Engineer: An isoleucine on one strand of the target lies against both a tyrosine and a tryptophan of the starting antibody Fv. The target is a DUF3127 domain-containing protein from Eubacteriales, possibly just one domain of it.

Target: MKIYTELTQKVTVITKNATPYDVDGNKGITYRLVVMKDNDVEKIKVVDEKAYNMFQPGQEYLLTGEFDIRNARCGEWKVNGFKK

Starting Fv: VH: QVQLVQSGAEVKKPGASVKVSCKASGYTFTYPLLSWVRQAPGQGIEWMGWINLDSGSANYAQKVQGRVTMTTDRSTSTAYMDLRSLRSDDTAVYYCARLLAYYDNSSGGHSAEDVWGQGTTVTVSS VL: DVVMTQSPLSLPVTLGQPASISCRSSQSLDPRYADEFFNWFQQRPGQSPRRLIYKGSDRDSGVPDRFSGSGSGTDFTLKISRVEAEDVGFYYCMQLVKLPFTFGGGTKVEIK

Analyst: That is target I14. All structures and outcomes here are model predictions, not measurements. Numbering is sequential along each chain; antibody residues are marked heavy or light, and unmarked ones are the target's.

Engineer: With the starting Fv as baseline, is binding lost with heavy Y31F + heavy S106M + light L99V?

Analyst: Yes, predicted binding declines. In the baseline, heavy Y31 hydrogen-bonds to the I14 backbone, heavy S106 grazes A18 and I29, and light L99 rests against M36 and N39. The variant has no reliable pose, so the cause is unclear.

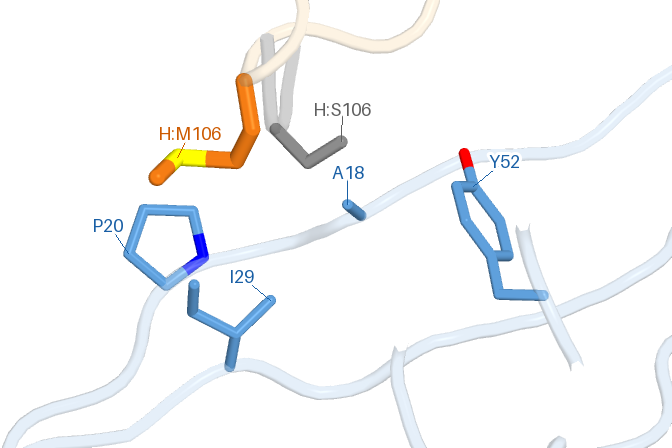
Heavy S106M near target A18, P20, I29 and Y52, with the old side chain gray, the new one orange and target residues blue. Dashes in these pictures mark polar contacts in a single prediction; a bond that most other predictions lack is treated as absent in the text.

Engineer: Does heavy N52L + heavy D54N + light F101W enhance binding?

Analyst: No, it greatly reduces predicted binding. Heavy N52 normally hydrogen-bonds to the G58 backbone, heavy D54 to Q59, and light F101 touches M36. Leucine's side chain cannot hydrogen-bond and tryptophan needs more room, but without a dependable pose those remain guesses.

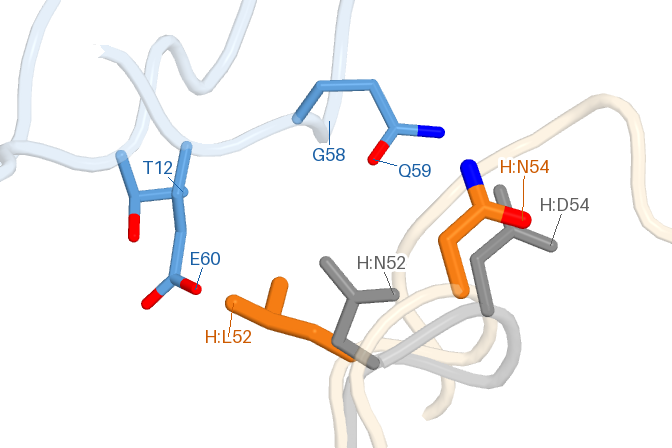
Heavy N52L + heavy D54N laid onto the baseline pose, near target T12, G58, Q59 and E60.

Engineer: Does heavy P32N + heavy S55H + heavy N105E do anything to binding?

Analyst: Yes, it is predicted to weaken it sharply. In the baseline, heavy P32 sits against G58, while heavy S55 and heavy N105 only brush E60 and A18. Removing proline may loosen CDR-H1, though the model cannot place this variant with confidence.

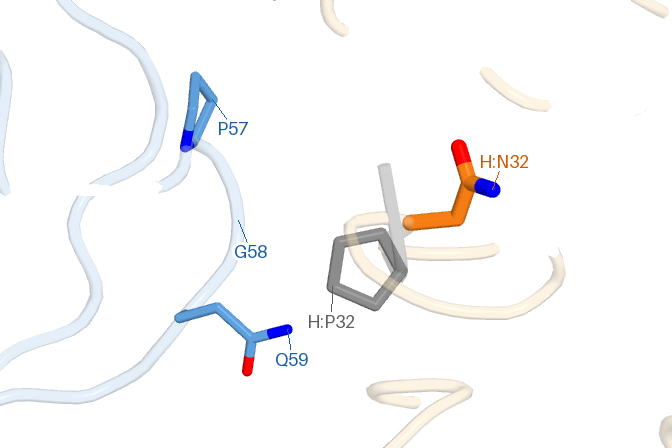
Heavy P32N laid onto the baseline pose, near target P57, G58 and Q59.

Engineer: Could heavy S106I + light Y33Q + light L99K give a tighter hold?

Analyst: Yes, a much tighter predicted hold, and this becomes the baseline. Where serine hardly reached, heavy I106 nestles against A18, P20 and I29, a nonpolar patch suited to isoleucine. Light Q33 gives up tyrosine's hydrogen bonds to E42 and the K43 backbone but still touches K43. Light K99 keeps leucine's contacts with M36 and N39, including the backbone bond. Light F37 also reaches E42, and light F101 reaches V41. Filling the patch is a plausible reason, but no edit is isolated.

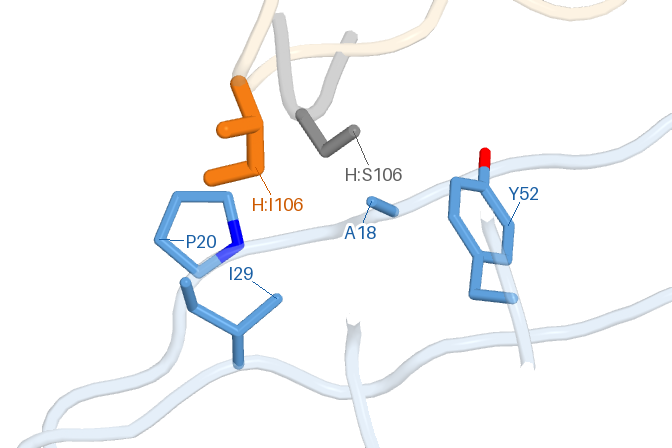
Heavy S106I near target A18, P20, I29 and Y52.

Engineer: How does heavy L33I + heavy D104L + light K98Y stack up against that baseline?

Analyst: Far behind it in the prediction, with no trustworthy pose. Heavy L33 ordinarily lies against G58, heavy D104 hydrogen-bonds to Y52, and light K98 forms a salt bridge with D40. The new side chains cannot reproduce those polar pairings, which may be the cost.

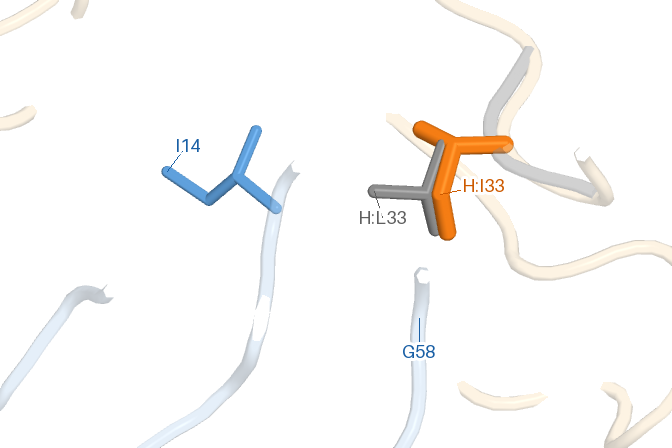
Heavy L33I laid onto the baseline pose, near target I14 and G58.

Engineer: Does heavy L33Y + heavy Y102M + light K99R make it bind better?

Analyst: No, it is predicted to bind worse. Heavy Y33 adds contact with I14, and light R99 adds hydrogen bonds to N39 and the D38 backbone. However, heavy M102 only skims T15, where tyrosine sat snugly, and heavy Y31 loses its I14 bond and P57 contact. The additions apparently do not compensate.

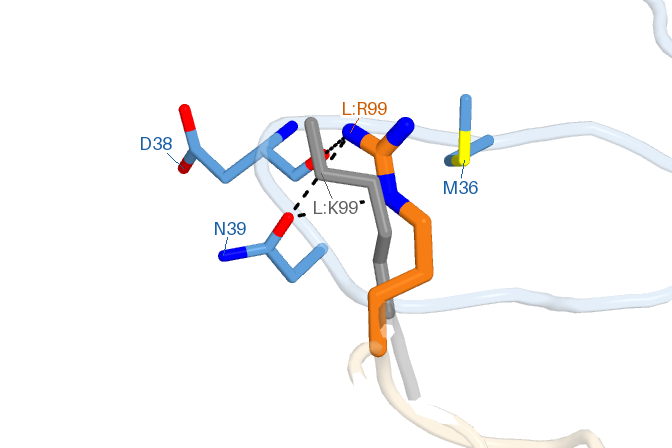
Light K99R near target M36, D38 and N39.

Engineer: Is binding lost with heavy A101T + light Q33E + light K99H?

Analyst: Yes, modelled binding declines. Heavy T101 just reaches T15, and new hydrogen bonds appear from CDR-H2 to E60 and D38. Light E33 forms salt bridges with R32 and K43, but light E36 loses its own to K43, so the acids may be competing. Light H99 also drops the backbone bond to N39. Either loss could matter.

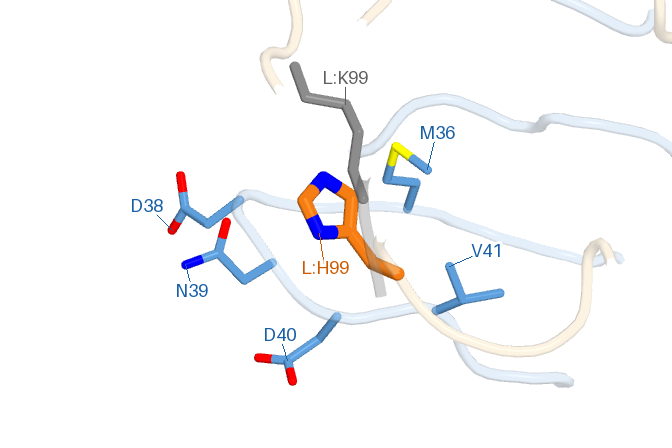
Light K99H near target M36, D38, N39, D40 and V41.

Engineer: Does heavy Y31M + light V97N + light K99T enhance binding?

Analyst: No, predicted binding falls a long way. Heavy M31 trades I14 and P57 for T15. Light N97 keeps the backbone pairing with V41 and adds another bond there. Light T99 gains a hydrogen bond to N39 but no longer lies against M36 or N39, perhaps because it is too short. Light D30 also ends up near the like-charged E42.

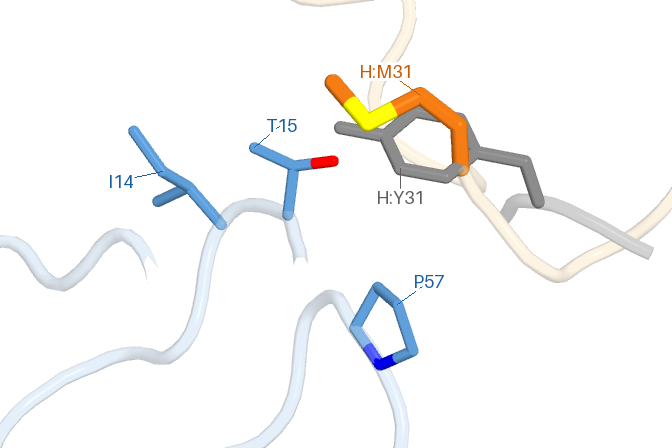
Heavy Y31M near target I14, T15 and P57.

Engineer: Does heavy P32F alone do anything to binding?

Analyst: Yes, it weakens predicted binding severely. Proline sat against G58, whereas phenylalanine finds no lasting contact. Heavy Y31 loses its I14 bond, although light Q33 gains one to the V41 backbone. Proline's compact, rigid ring probably shapes CDR-H1 for this surface, which would also fit the design containing heavy P32N.

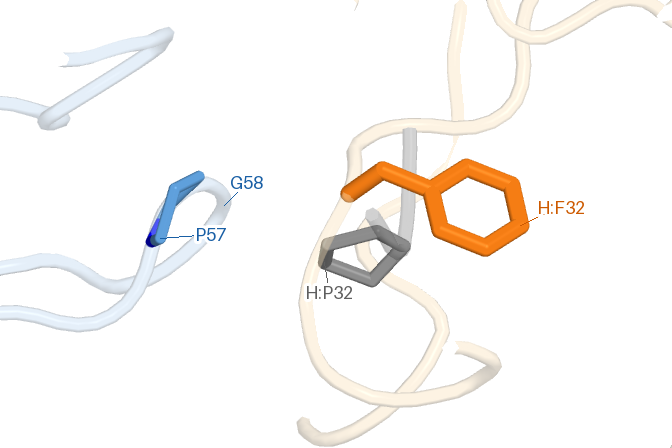
Heavy P32F near target P57 and G58.

Engineer: Could light V97L give a tighter hold?

Analyst: No, the predicted hold stays similar, so the baseline stands. Both residues pair with V41 backbone to backbone, which likely leaves some freedom in the side chain. Elsewhere, light K55 picks up N17 while light F37 lets go of V34.

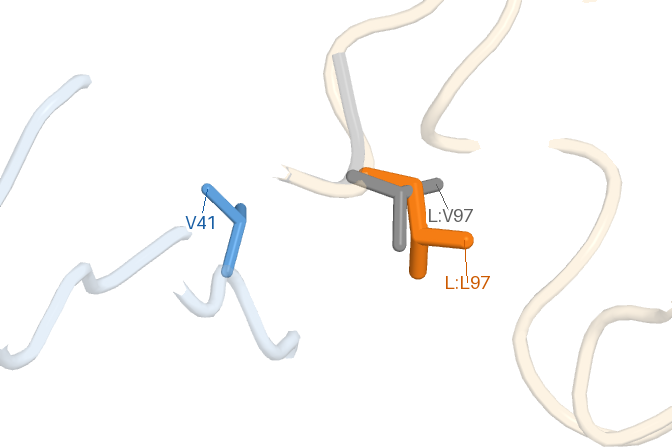
Light V97L near target V41.

Engineer: How does heavy N59M + light V97L + light K99T compare with the baseline?

Analyst: It is predicted to be far behind. Heavy M59 settles against M36, which asparagine only grazed, and light L97 keeps its V41 pairing. Light T99 again swaps close contact with M36 and N39 for a hydrogen bond, and light F37 leaves V34. Light V97L was neutral alone, so suspicion falls on the other edits, especially light K99T, shared with an earlier steep drop.

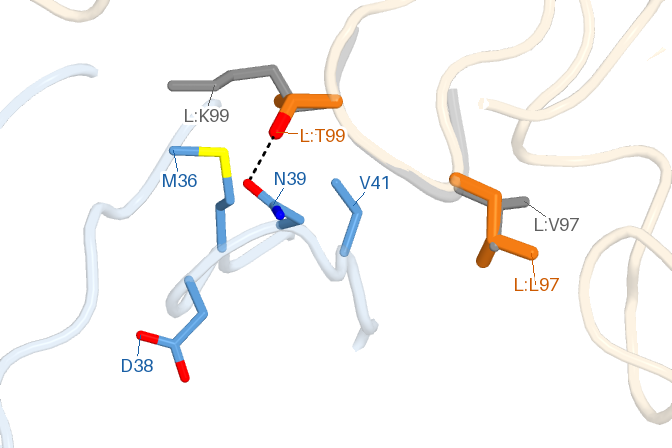
Light K99T + light V97L near target M36, D38, N39 and V41.

Engineer: Does heavy Y103N make it bind better?

Analyst: Yes, predicted binding goes up, and this is the new baseline. Tyrosine had no stable contact with the target. With asparagine, the backbone at this position hydrogen-bonds to N17, and light K55 touches N17 and bonds to T19. The benefit seems indirect: a smaller residue may let CDR-H3 settle along the target strand.

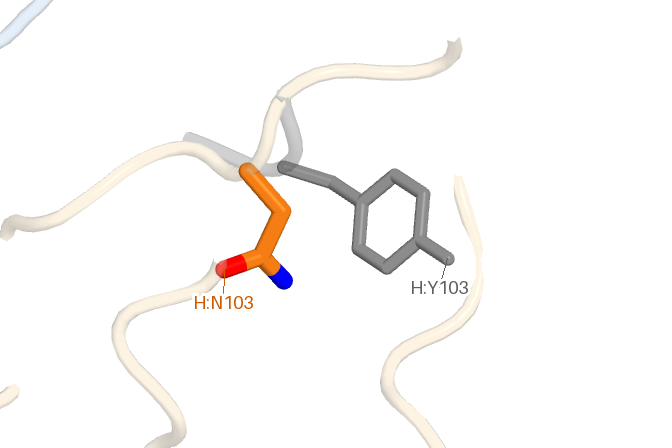
Heavy Y103N, with no target residue close enough to be drawn.

Engineer: Is binding lost with heavy L100I?

Analyst: Yes, predicted binding declines steeply. Isoleucine still touches I14 and adds T15, but the backbone bond to T15 passes from heavy Y102 to heavy A101. Heavy Y102 also slides off T15 and N17 onto K16. Branching closer to the backbone may push the loop out of register.

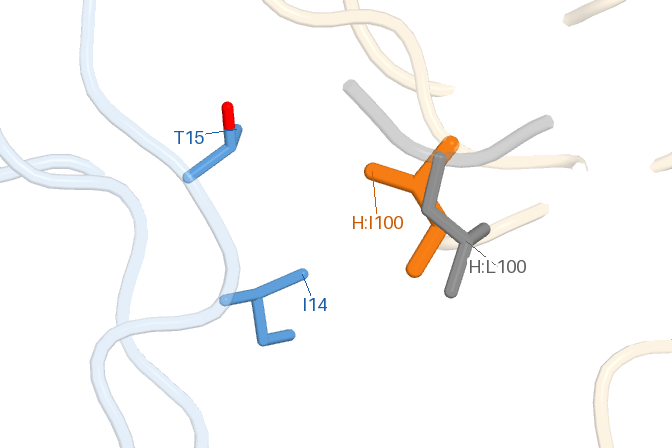
Heavy L100I near target I14 and T15.

Engineer: Does heavy Y31Q enhance binding?

Analyst: No, predicted binding is essentially unaltered, and the baseline stays. Tyrosine bonded to the I14 backbone and lay against I14, T15 and P57; glutamine merely brushes the last two. Those contacts appear dispensable here, which cautions against blaming earlier drops on their loss.

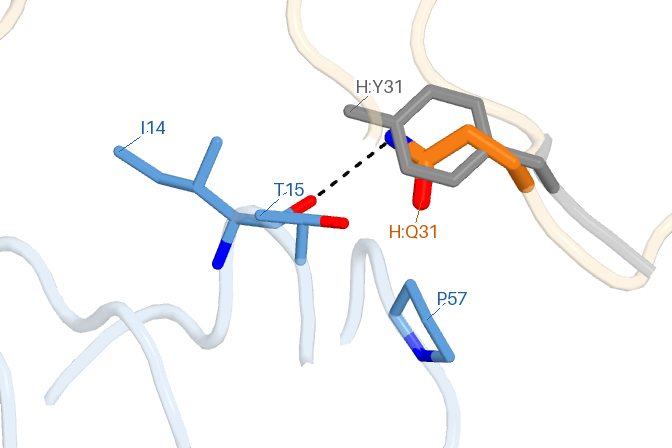
Heavy Y31Q near target I14, T15 and P57.

Engineer: Does heavy L100I + heavy A101D + light K55Q do anything to binding?

Analyst: Yes, it is predicted to weaken it greatly. Neither new heavy residue keeps hold of the target. Light Q55 removes a positive charge near R32 but forfeits the bonds to N17 and T19. Heavy N103 loses its backbone bond to N17, and heavy I106 leaves P20. Heavy L100I is damaging by itself, so the other edits cannot be judged.

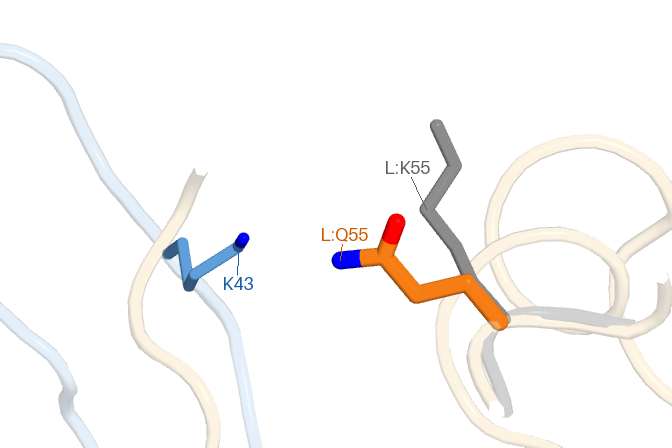
Light K55Q near target K43, with the baseline laid onto the new pose.

Engineer: Could heavy L100N give a tighter hold?

Analyst: No, a far looser predicted hold. Polar asparagine abandons I14, the backbone bonds from heavy Y102 to T15 and heavy N103 to N17 disappear, and light F37 leaves E42. Taken with the isoleucine result, this suggests the position needs leucine's shape as well as its hydrophobicity.

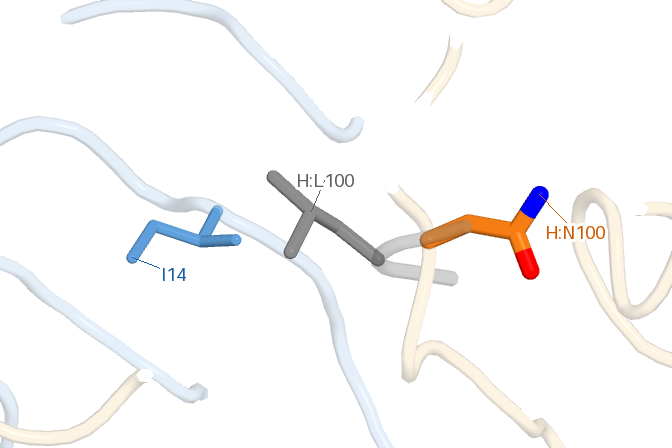
Heavy L100N near target I14.

Engineer: How does light F101I stack up against the baseline?

Analyst: Far behind, by the prediction. Phenylalanine reached V41, while isoleucine makes no persistent contact. Light Q33 gains a bond to the V41 backbone, but heavy Y102 loses its T15 backbone bond and its contacts with N17 and V34. The ring may support CDR-H3 across the chain boundary.

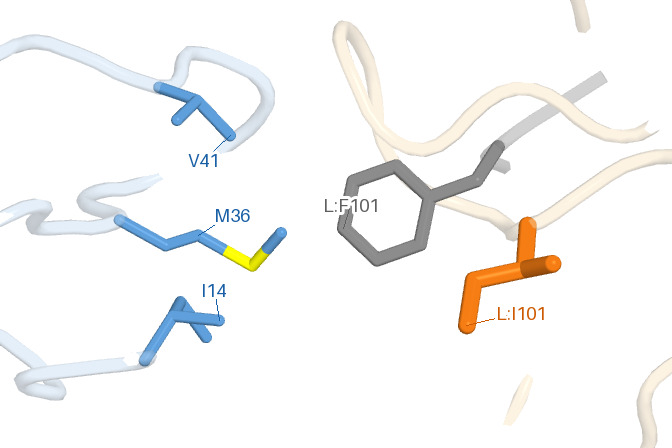
Light F101I near target I14, M36 and V41.

Engineer: Which design comes out best overall?

Analyst: The one carrying heavy Y103N + heavy S106I + light Y33Q + light L99K. It is predicted to bind far better than the start, with a confidently modelled interface.

Final Fv: VH: QVQLVQSGAEVKKPGASVKVSCKASGYTFTYPLLSWVRQAPGQGIEWMGWINLDSGSANYAQKVQGRVTMTTDRSTSTAYMDLRSLRSDDTAVYYCARLLAYNDNISGGHSAEDVWGQGTTVTVSS VL: DVVMTQSPLSLPVTLGQPASISCRSSQSLDPRQADEFFNWFQQRPGQSPRRLIYKGSDRDSGVPDRFSGSGSGTDFTLKISRVEAEDVGFYYCMQLVKKPFTFGGGTKVEIK

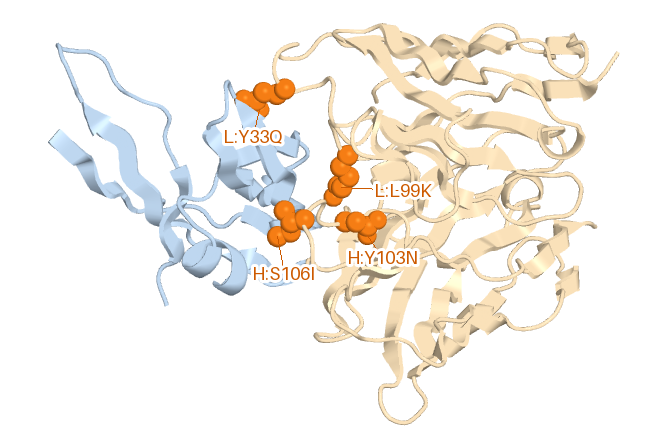
The whole final complex, with the target pale blue, the antibody pale orange and side chains that differ from the start as orange spheres.

Engineer: So what does this target want from a binder?

Analyst: The predictions favor CDR-H3 lying along the strand from I14 to P20, held by backbone hydrogen bonds. Single edits support leucine at heavy 100 against I14, asparagine over tyrosine at heavy 103, proline at heavy 32 near P57 and G58, and phenylalanine at light 101 against V41.

Evidence from grouped edits is less certain. It favors isoleucine at heavy 106 for the A18, P20 and I29 patch, tyrosine at heavy 102, and lysine at light 99 beside M36 and N39. It also favors keeping the polar pairings of heavy N52 with G58, heavy D104 with Y52, light E36 with K43 and light K98 with D40.

Heavy 31 tolerates glutamine and light 97 tolerates leucine. The predictions argue against a bulky ring at heavy 32, isoleucine or asparagine at heavy 100, isoleucine at light 101, and probably threonine at light 99. New contacts do not appear to pay when they displace CDR-H3 from its strand.